The target was ribosome hibernation promoting factor from Oceanospirillales.

Target sequence: MKVSINNRHSKVSPAIQEKIEQWLETSQNKYGEISSAQVIIEQSDRQDEVEATLHIKGKDVFAKATGENLYLAIDALSDKIDRQLAKIKEKLTHKKGAQKPAELIDEKELEAEFA

Starting antibody Fv, with heavy (HC) and light (LC) chains each numbered sequentially: VH: QITLKESGPTLVKPTQTLTLTCTFSGFSLSTIGIYASWIRQPPGKALEWLASISARYRTENNPSLKSRLTVTKDTSKNQVVLTMTNMDPVDTATYYCARIYFDVHIGIGFDIWGQGTLVTVSS VL: DIQMTQSPSSLSTSVGDRVTITCRASQDINSYLAWYQQKPGKAPKLLIYAASKLQSGVASRFSGSGSGTDFTFTISSLQPEDVATYFCQQDKSDEITFGQGTKLEIK

Predicted complex (target, then binder):
Amino acid sequence: MKVSINNRHSKVSPAIQEKIEQWLETSQNKYGEISSAQVIIEQSDRQDEVEATLHIKGKDVFAKATGENLYLAIDALSDKIDRQLAKIKEKLTHKKGAQKPAELIDEKELEAEFA
Amino acid sequence: QITLKESGPTLVKPTQTLTLTCTFSGFSLSTIGIYASWIRQPPGKALEWLASISARYRTENNPSLKSRLTVTKDTSKNQVVLTMTNMDPVDTATYYCARIYFDVHIGIGFDIWGQGTLVTVSS
Amino acid sequence: DIQMTQSPSSLSTSVGDRVTITCRASQDINSYLAWYQQKPGKAPKLLIYAASKLQSGVASRFSGSGSGTDFTFTISSLQPEDVATYFCQQDKSDEITFGQGTKLEIK
Repeated sequence: MKVSINNRHSKVSPAIQEKIEQWLETSQNKYGEISSAQVIIEQSDRQDEVEATLHIKGKDVFAKATGENLYLAIDALSDKIDRQLAKIKEKLTHKKGAQKPAELIDEKELEAEFA
Repeated sequence: QITLKESGPTLVKPTQTLTLTCTFSGFSLSTIGIYASWIRQPPGKALEWLASISARYRTENNPSLKSRLTVTKDTSKNQVVLTMTNMDPVDTATYYCARIYFDVHIGIGFDIWGQGTLVTVSS
Repeated sequence: DIQMTQSPSSLSTSVGDRVTITCRASQDINSYLAWYQQKPGKAPKLLIYAASKLQSGVASRFSGSGSGTDFTFTISSLQPEDVATYFCQQDKSDEITFGQGTKLEIK
């Protein structure tokens, strides 16, 4: 997994890097190989914002979240991303186990549900 | 059951180098998400953070002590090591190791501490 | 660095009383704040993280509130086992800093 973690205005602390890397490791173990993850952090006086783009199984997964601190924002982000990963895993497992003429769920529908 | 134990000398002379070892039991230091720190407390005074090391060997040192501090880790021995140079009587304190284990929705803070070891710096 | 100032420095009150301790940061730390309990001769114990979130296994009589620079720690009904020194801690900056502590005693 190639991981890029950037803060728009300052350096990323080792503690925050560990928090994000632990989430990505857990998600990869549960949902399958993540080829890359890009995480962008923006901090302000009132709240912290974090966004991630993941590449998994030829698909792009994106979410954005906020929190009163980065640890909380990362937890909220992980919830949004992991829900998308769970749906992708279920769809891929369903295709392998059942022959269907058409897709029941597409990438655009998934993105709209979690946008 | 996860435990942390500090070990090293309890008496050090001024100008000498202190080396303290923190041994983890029940948890591997190679686990992604681990963040280990050294924190000291002079008798009757506030806690002072010294240095930290992450699972991937990223380090942070207290800038007021930066040149005196080295933190390293030996995953084969499951140990974190603090080296502090040029000890002075003002450095007399109880030295703790502590950890944060990052996980989704788990509390963020030093949730496990060693018992601490008193280091006295005197002639 | 970010300085943390606690008030009061010591407090003596009765079992069953409500206890309030404050912590003020020298600059805005959002909710990058934790509260610890330390009994004599023991290591600190984490009680509250992210200013207001209760650590797993900690009694519900402990609570925290605040954001930015002003933070409050509360014990809703003091128990005999709560005699300790209480510390706040920030980690908004790269340099972790602790408050000087509040010594809590029972009358």

Nothing was measured; all structures and effects on binding were computed.

## Trial 1: HC R58K and LC N30D

HC R58 lay against target P14 and Q17, hydrogen-bonded to Q17 and formed a salt bridge with E21, while LC N30 only grazed target S44–D48 and E68. The predicted effect of the pair on binding was a large reduction. The variant could not be placed reliably. Lysine may have failed to match arginine's polar contacts, or aspartate may have been repelled by the acidic surroundings.

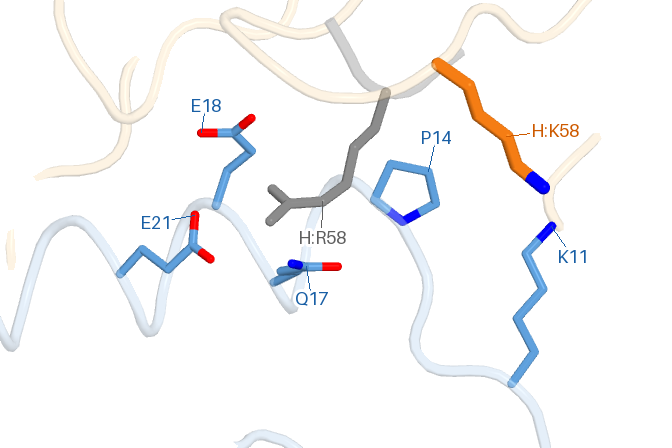
HC R58K (old side chain gray, new orange) with target K11, P14, Q17, E18 and E21 (blue). These views use one predicted model apiece and draw its polar contacts as dashes; the text counts only contacts that most of the models share.

## Trial 2: LC S31E

LC S31 touched and hydrogen-bonded to target E68, and its backbone bonded to N69. The computed change in binding was a large decrease. No dependable structure emerged, but glutamate probably crowded the site and brought a like charge to target E68.

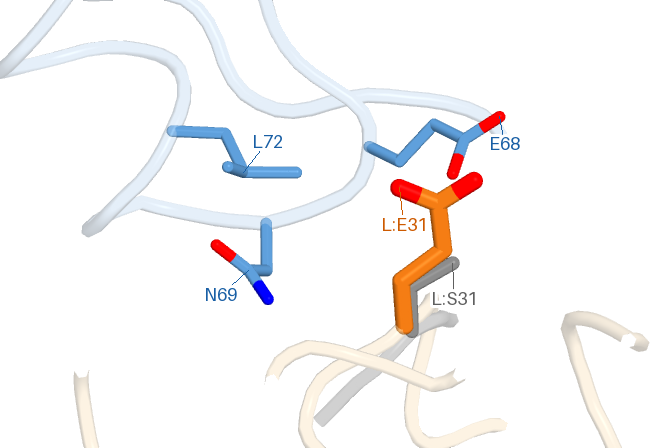
LC S31E overlaid on the earlier pose, with target E68, N69 and L72.

## Trial 3: HC Y35F

HC Y35 rested on target P14 and A15. The variant was expected to bind less tightly than the working design. Its contacts were uncertain, and those of tyrosine did not explain why the hydroxyl mattered.

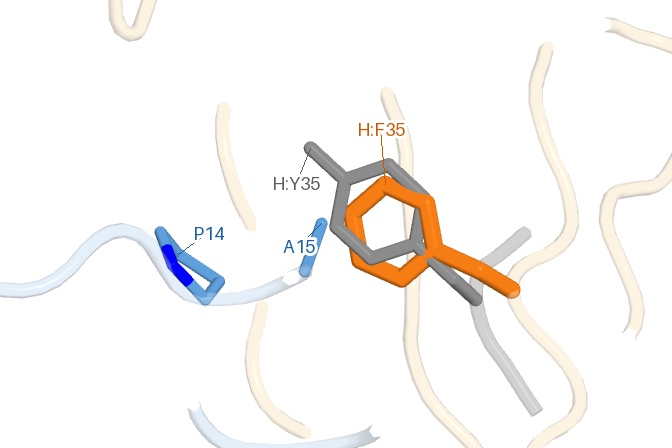
HC Y35F with target P14 and A15.

## Trial 4: HC R56K

HC R56 lay against target E21 in a salt bridge. Lysine produced looser predicted binding. Its position was unresolved, but since the charge was conserved, arginine's reach or broad guanidinium group probably mattered.

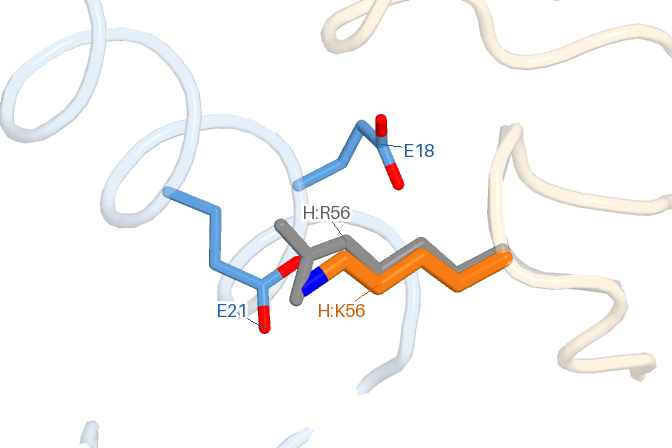
HC R56K with target E18 and E21.

## Trial 5: LC Y32N

LC Y32 covered target N69, L70 and Y71 and hydrogen-bonded to Q43, D48 and the L70 backbone. The modelled effect on affinity was detrimental. New contacts could not be assigned, though asparagine was probably too small to span these partners.

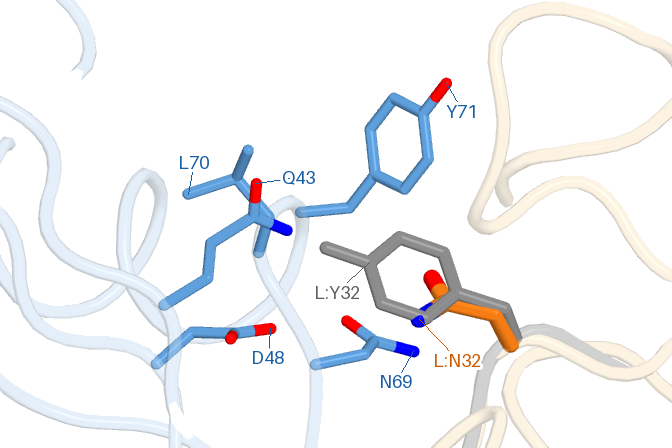
LC Y32N with target Q43, D48 and N69–Y71.

## Trial 6: LC S31T

This replacement added a methyl group to the serine that bonded to target E68 and N69. Judged against the working design, predicted binding was greatly reduced. The geometry was unreliable, but threonine retained a hydroxyl and added no charge, suggesting little room for a branch.

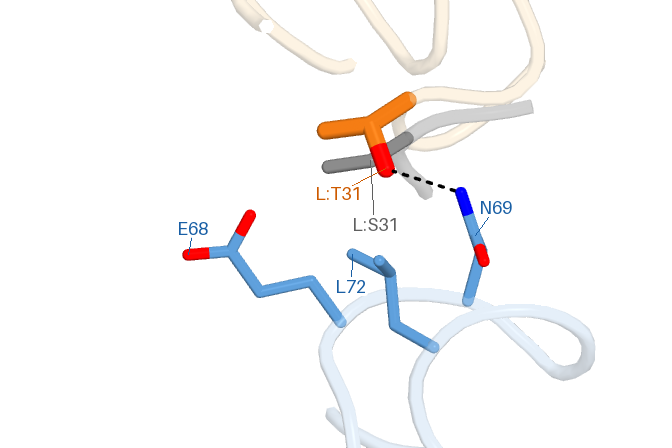
LC S31T with target E68, N69 and L72.

## Trial 7: LC S31D

Aspartate replaced the same serine beside target E68 and N69. Computed binding decreased sharply, and no trustworthy complex was obtained. A larger group unable to donate a hydrogen bond was probably a poor partner for the target E68 carboxylate.

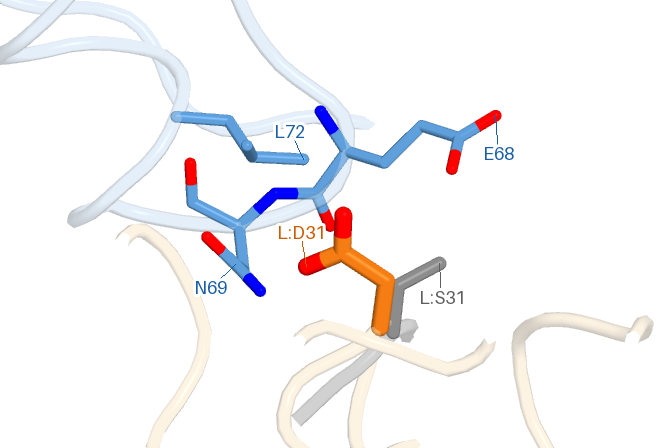
LC S31D overlaid on the earlier pose, with target E68, N69 and L72.

## Trial 8: HC F102D

HC F102, in CDR-H3, nestled among target A15, E18, K19 and Y71. The variant was expected to bind far less tightly than the working design. Although its placement was uncertain, it likely lost the ring's packing and put a charge in a sheltered spot.

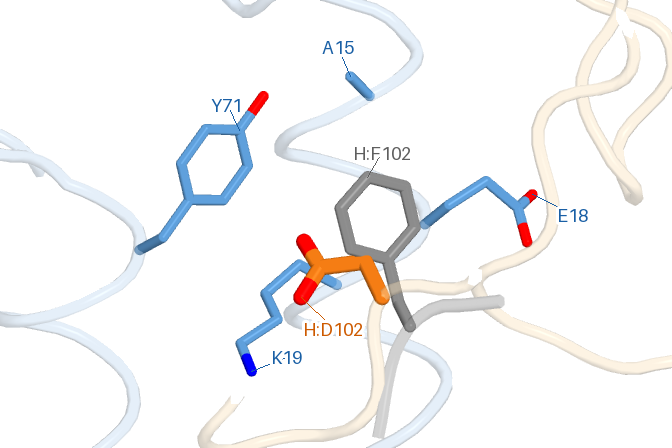
HC F102D overlaid on the earlier pose, with target A15, E18, K19 and Y71.

## Trial 9: LC S31N

A neutral amide took the place of the serine contacting target E68 and N69. It produced looser predicted binding, with no reliable pose. The loss was milder than with glutamate, aspartate or threonine, suggesting that extra bulk was costly and that negative charge or branching near the backbone added to the cost.

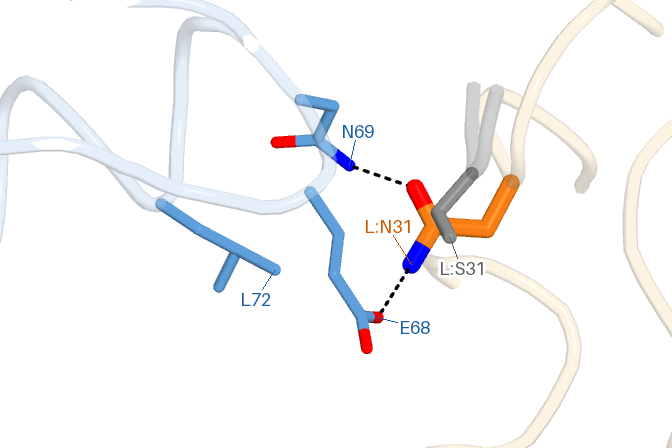
LC S31N with target E68, N69 and L72.

## Trial 10: HC G33A and HC R58S

The HC G33 backbone hydrogen-bonded to target E18, and HC R58 engaged target P14, Q17 and E21. The modelled effect on affinity was strongly detrimental. The interface was left undefined. Serine probably fell short of arginine's partners, and alanine may have strained CDR-H1, but neither replacement was tested alone.

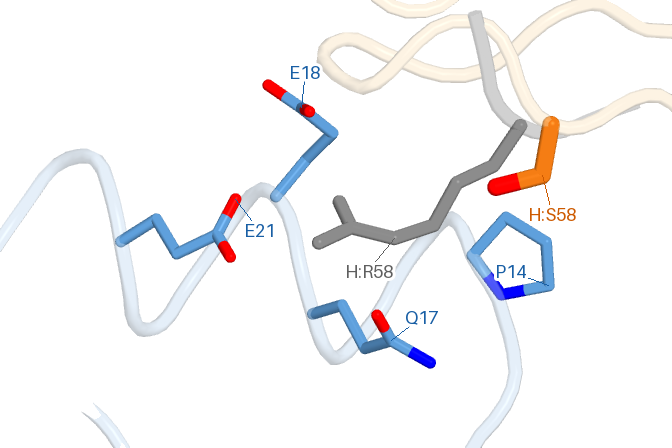
HC R58S overlaid on the earlier pose, with target P14, Q17, E18 and E21.

## Trial 11: LC S31D and LC Y32N

LC S31 and Y32 together held target Q43, D48 and E68–Y71. The predicted effect on binding was a large reduction, so the starting sequence remained the working design. The variant had no well-defined pose. Each replacement had been unfavorable alone, and neither appeared to compensate for the other.

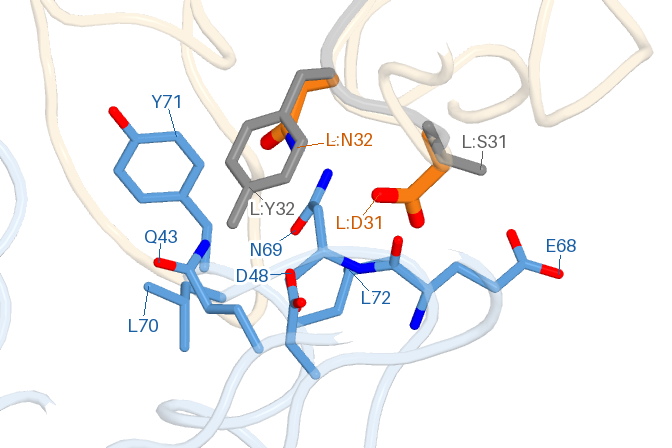
LC S31D and Y32N overlaid on the earlier pose, with target Q43, D48 and E68–L72.

## Trial 12: HC D103Q

HC D103 touched and hydrogen-bonded to target Q22, and its backbone bonded to K19. The computed change in binding was a large increase, and the replacement entered the working design. Glutamine kept the packing and backbone bond but lost the bond to target Q22, while HC H105 ceased packing against target D79. These contacts did not explain the gain; removing a negative charge facing an acidic surface may have helped.

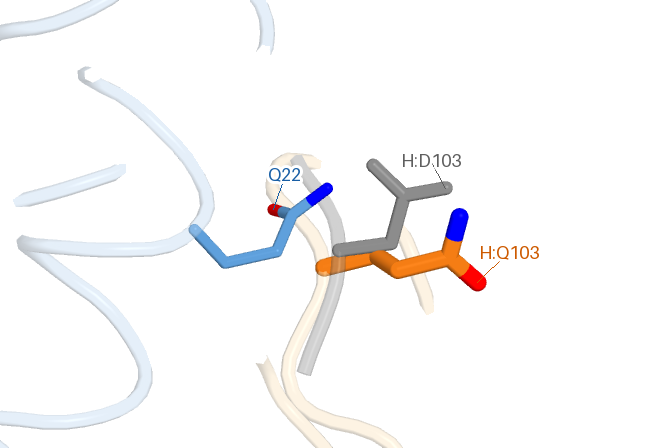
HC D103Q with target Q22.

## Trial 13: HC I108D

In the working design, HC I108 leaned on target Y71. The variant was expected to bind more tightly and was carried forward. Aspartate kept that contact and formed a salt bridge with target K19, which probably outweighed repulsion from nearby D75. Elsewhere, LC Y32 gained packing against target D48, and HC R58 lost a salt bridge with target E18.

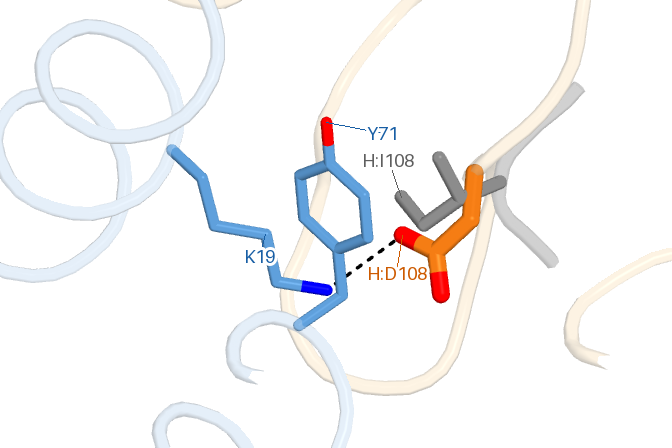
HC I108D with target K19 and Y71.

## Trial 14: HC S54A and LC N30H

HC S54 touched and hydrogen-bonded to target E18, and LC N30 now bonded to the target S44 backbone. The pair produced tighter predicted binding, and both replacements were retained. Histidine hydrogen-bonded to target D48 and the S44 and D45 backbones, and lay against D45 and Q47. Alanine only brushed target P14 and E18, while HC R58 regained its bridge to the latter. The fuller grip on the target loop was a plausible cause, but neither replacement was isolated.

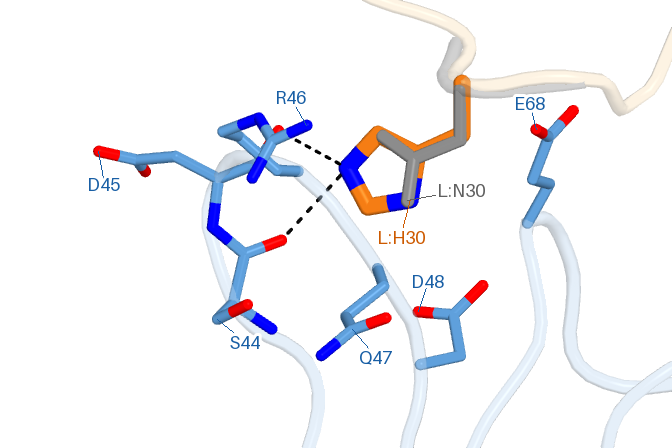
LC N30H with target S44–D48 and E68.

## Trial 15: HC Y35F and HC D108E

HC Y35 contacted target P14 and A15, while HC D108 lay against target K19 and Y71 and paired with the lysine's charge. The modelled effect on affinity was detrimental, and neither replacement was kept. Phenylalanine preserved its packing, but glutamate touched only target Y71. The lost salt bridge may have contributed, although HC Y35F had already been unfavorable alone.

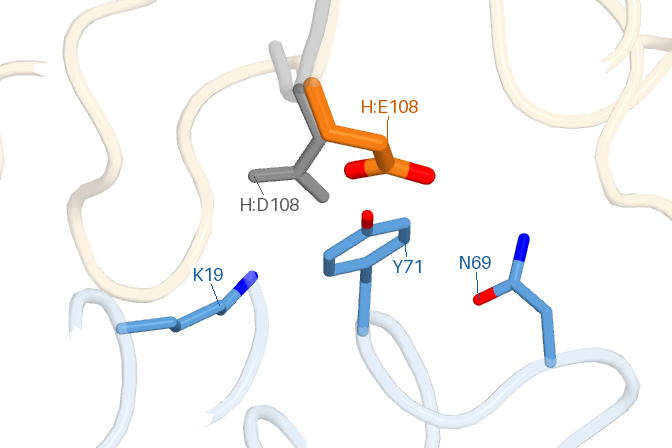
HC D108E with target K19, N69 and Y71.

## Trial 16: HC F102L and LC K53R

HC F102 sat among target A15, E18, K19 and Y71, and LC K53 rested on target L72. Judged against the working design, predicted binding was reduced, and the pair was dropped. Both new residues kept the same partners, so the contacts offered no explanation. Leucine may have filled the space less well than a ring, but arginine could also have been responsible.

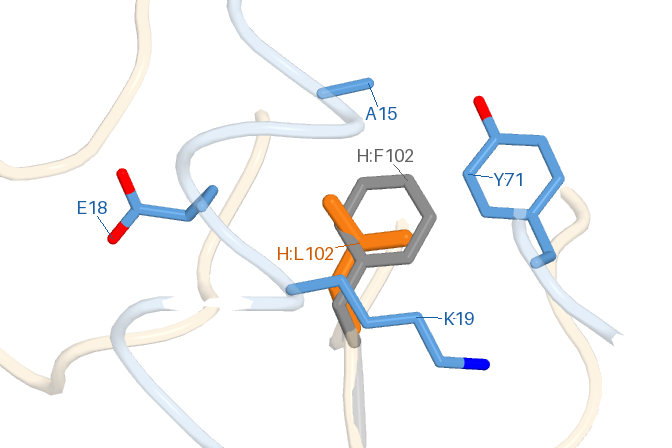
HC F102L with target A15, E18, K19 and Y71.

## Final design and target preferences

The best design carried HC S54A, HC D103Q, HC I108D and LC N30H. It was predicted to bind far better than the start, with a confidently modelled interface.

Final sequence: VH: QITLKESGPTLVKPTQTLTLTCTFSGFSLSTIGIYASWIRQPPGKALEWLASIAARYRTENNPSLKSRLTVTKDTSKNQVVLTMTNMDPVDTATYYCARIYFQVHIGDGFDIWGQGTLVTVSS VL: DIQMTQSPSSLSTSVGDRVTITCRASQDIHSYLAWYQQKPGKAPKLLIYAASKLQSGVASRFSGSGSGTDFTFTISSLQPEDVATYFCQQDKSDEITFGQGTKLEIK

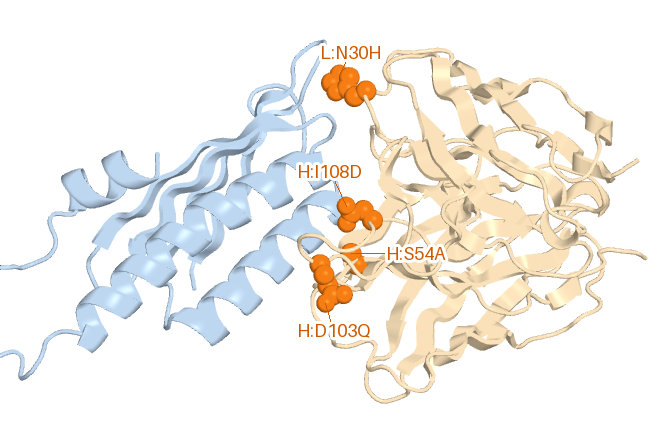
The final complex, with the target pale blue, the binder pale orange and replaced side chains as orange spheres.

Along the target helix spanning P14–E25, the predictions favored tyrosine at HC 35, phenylalanine at HC 102 and arginines at HC 56 and 58 facing the glutamates. They preferred neutral glutamine at HC 103 beside target Q22, but a short acid at HC 108 beside target K19. Around target Q43–D48 and E68–Y71, they favored histidine at LC 30, a small serine at LC 31 and tyrosine at LC 32, all able to donate hydrogen bonds. The evidence for HC 58 and LC 30 came only from paired replacements.

The predictions argued against enlarging LC S31, placing acids at LC 31 or HC 102, and removing the ring at LC 32. Even the conservative HC Y35F and HC R56K lowered expected binding.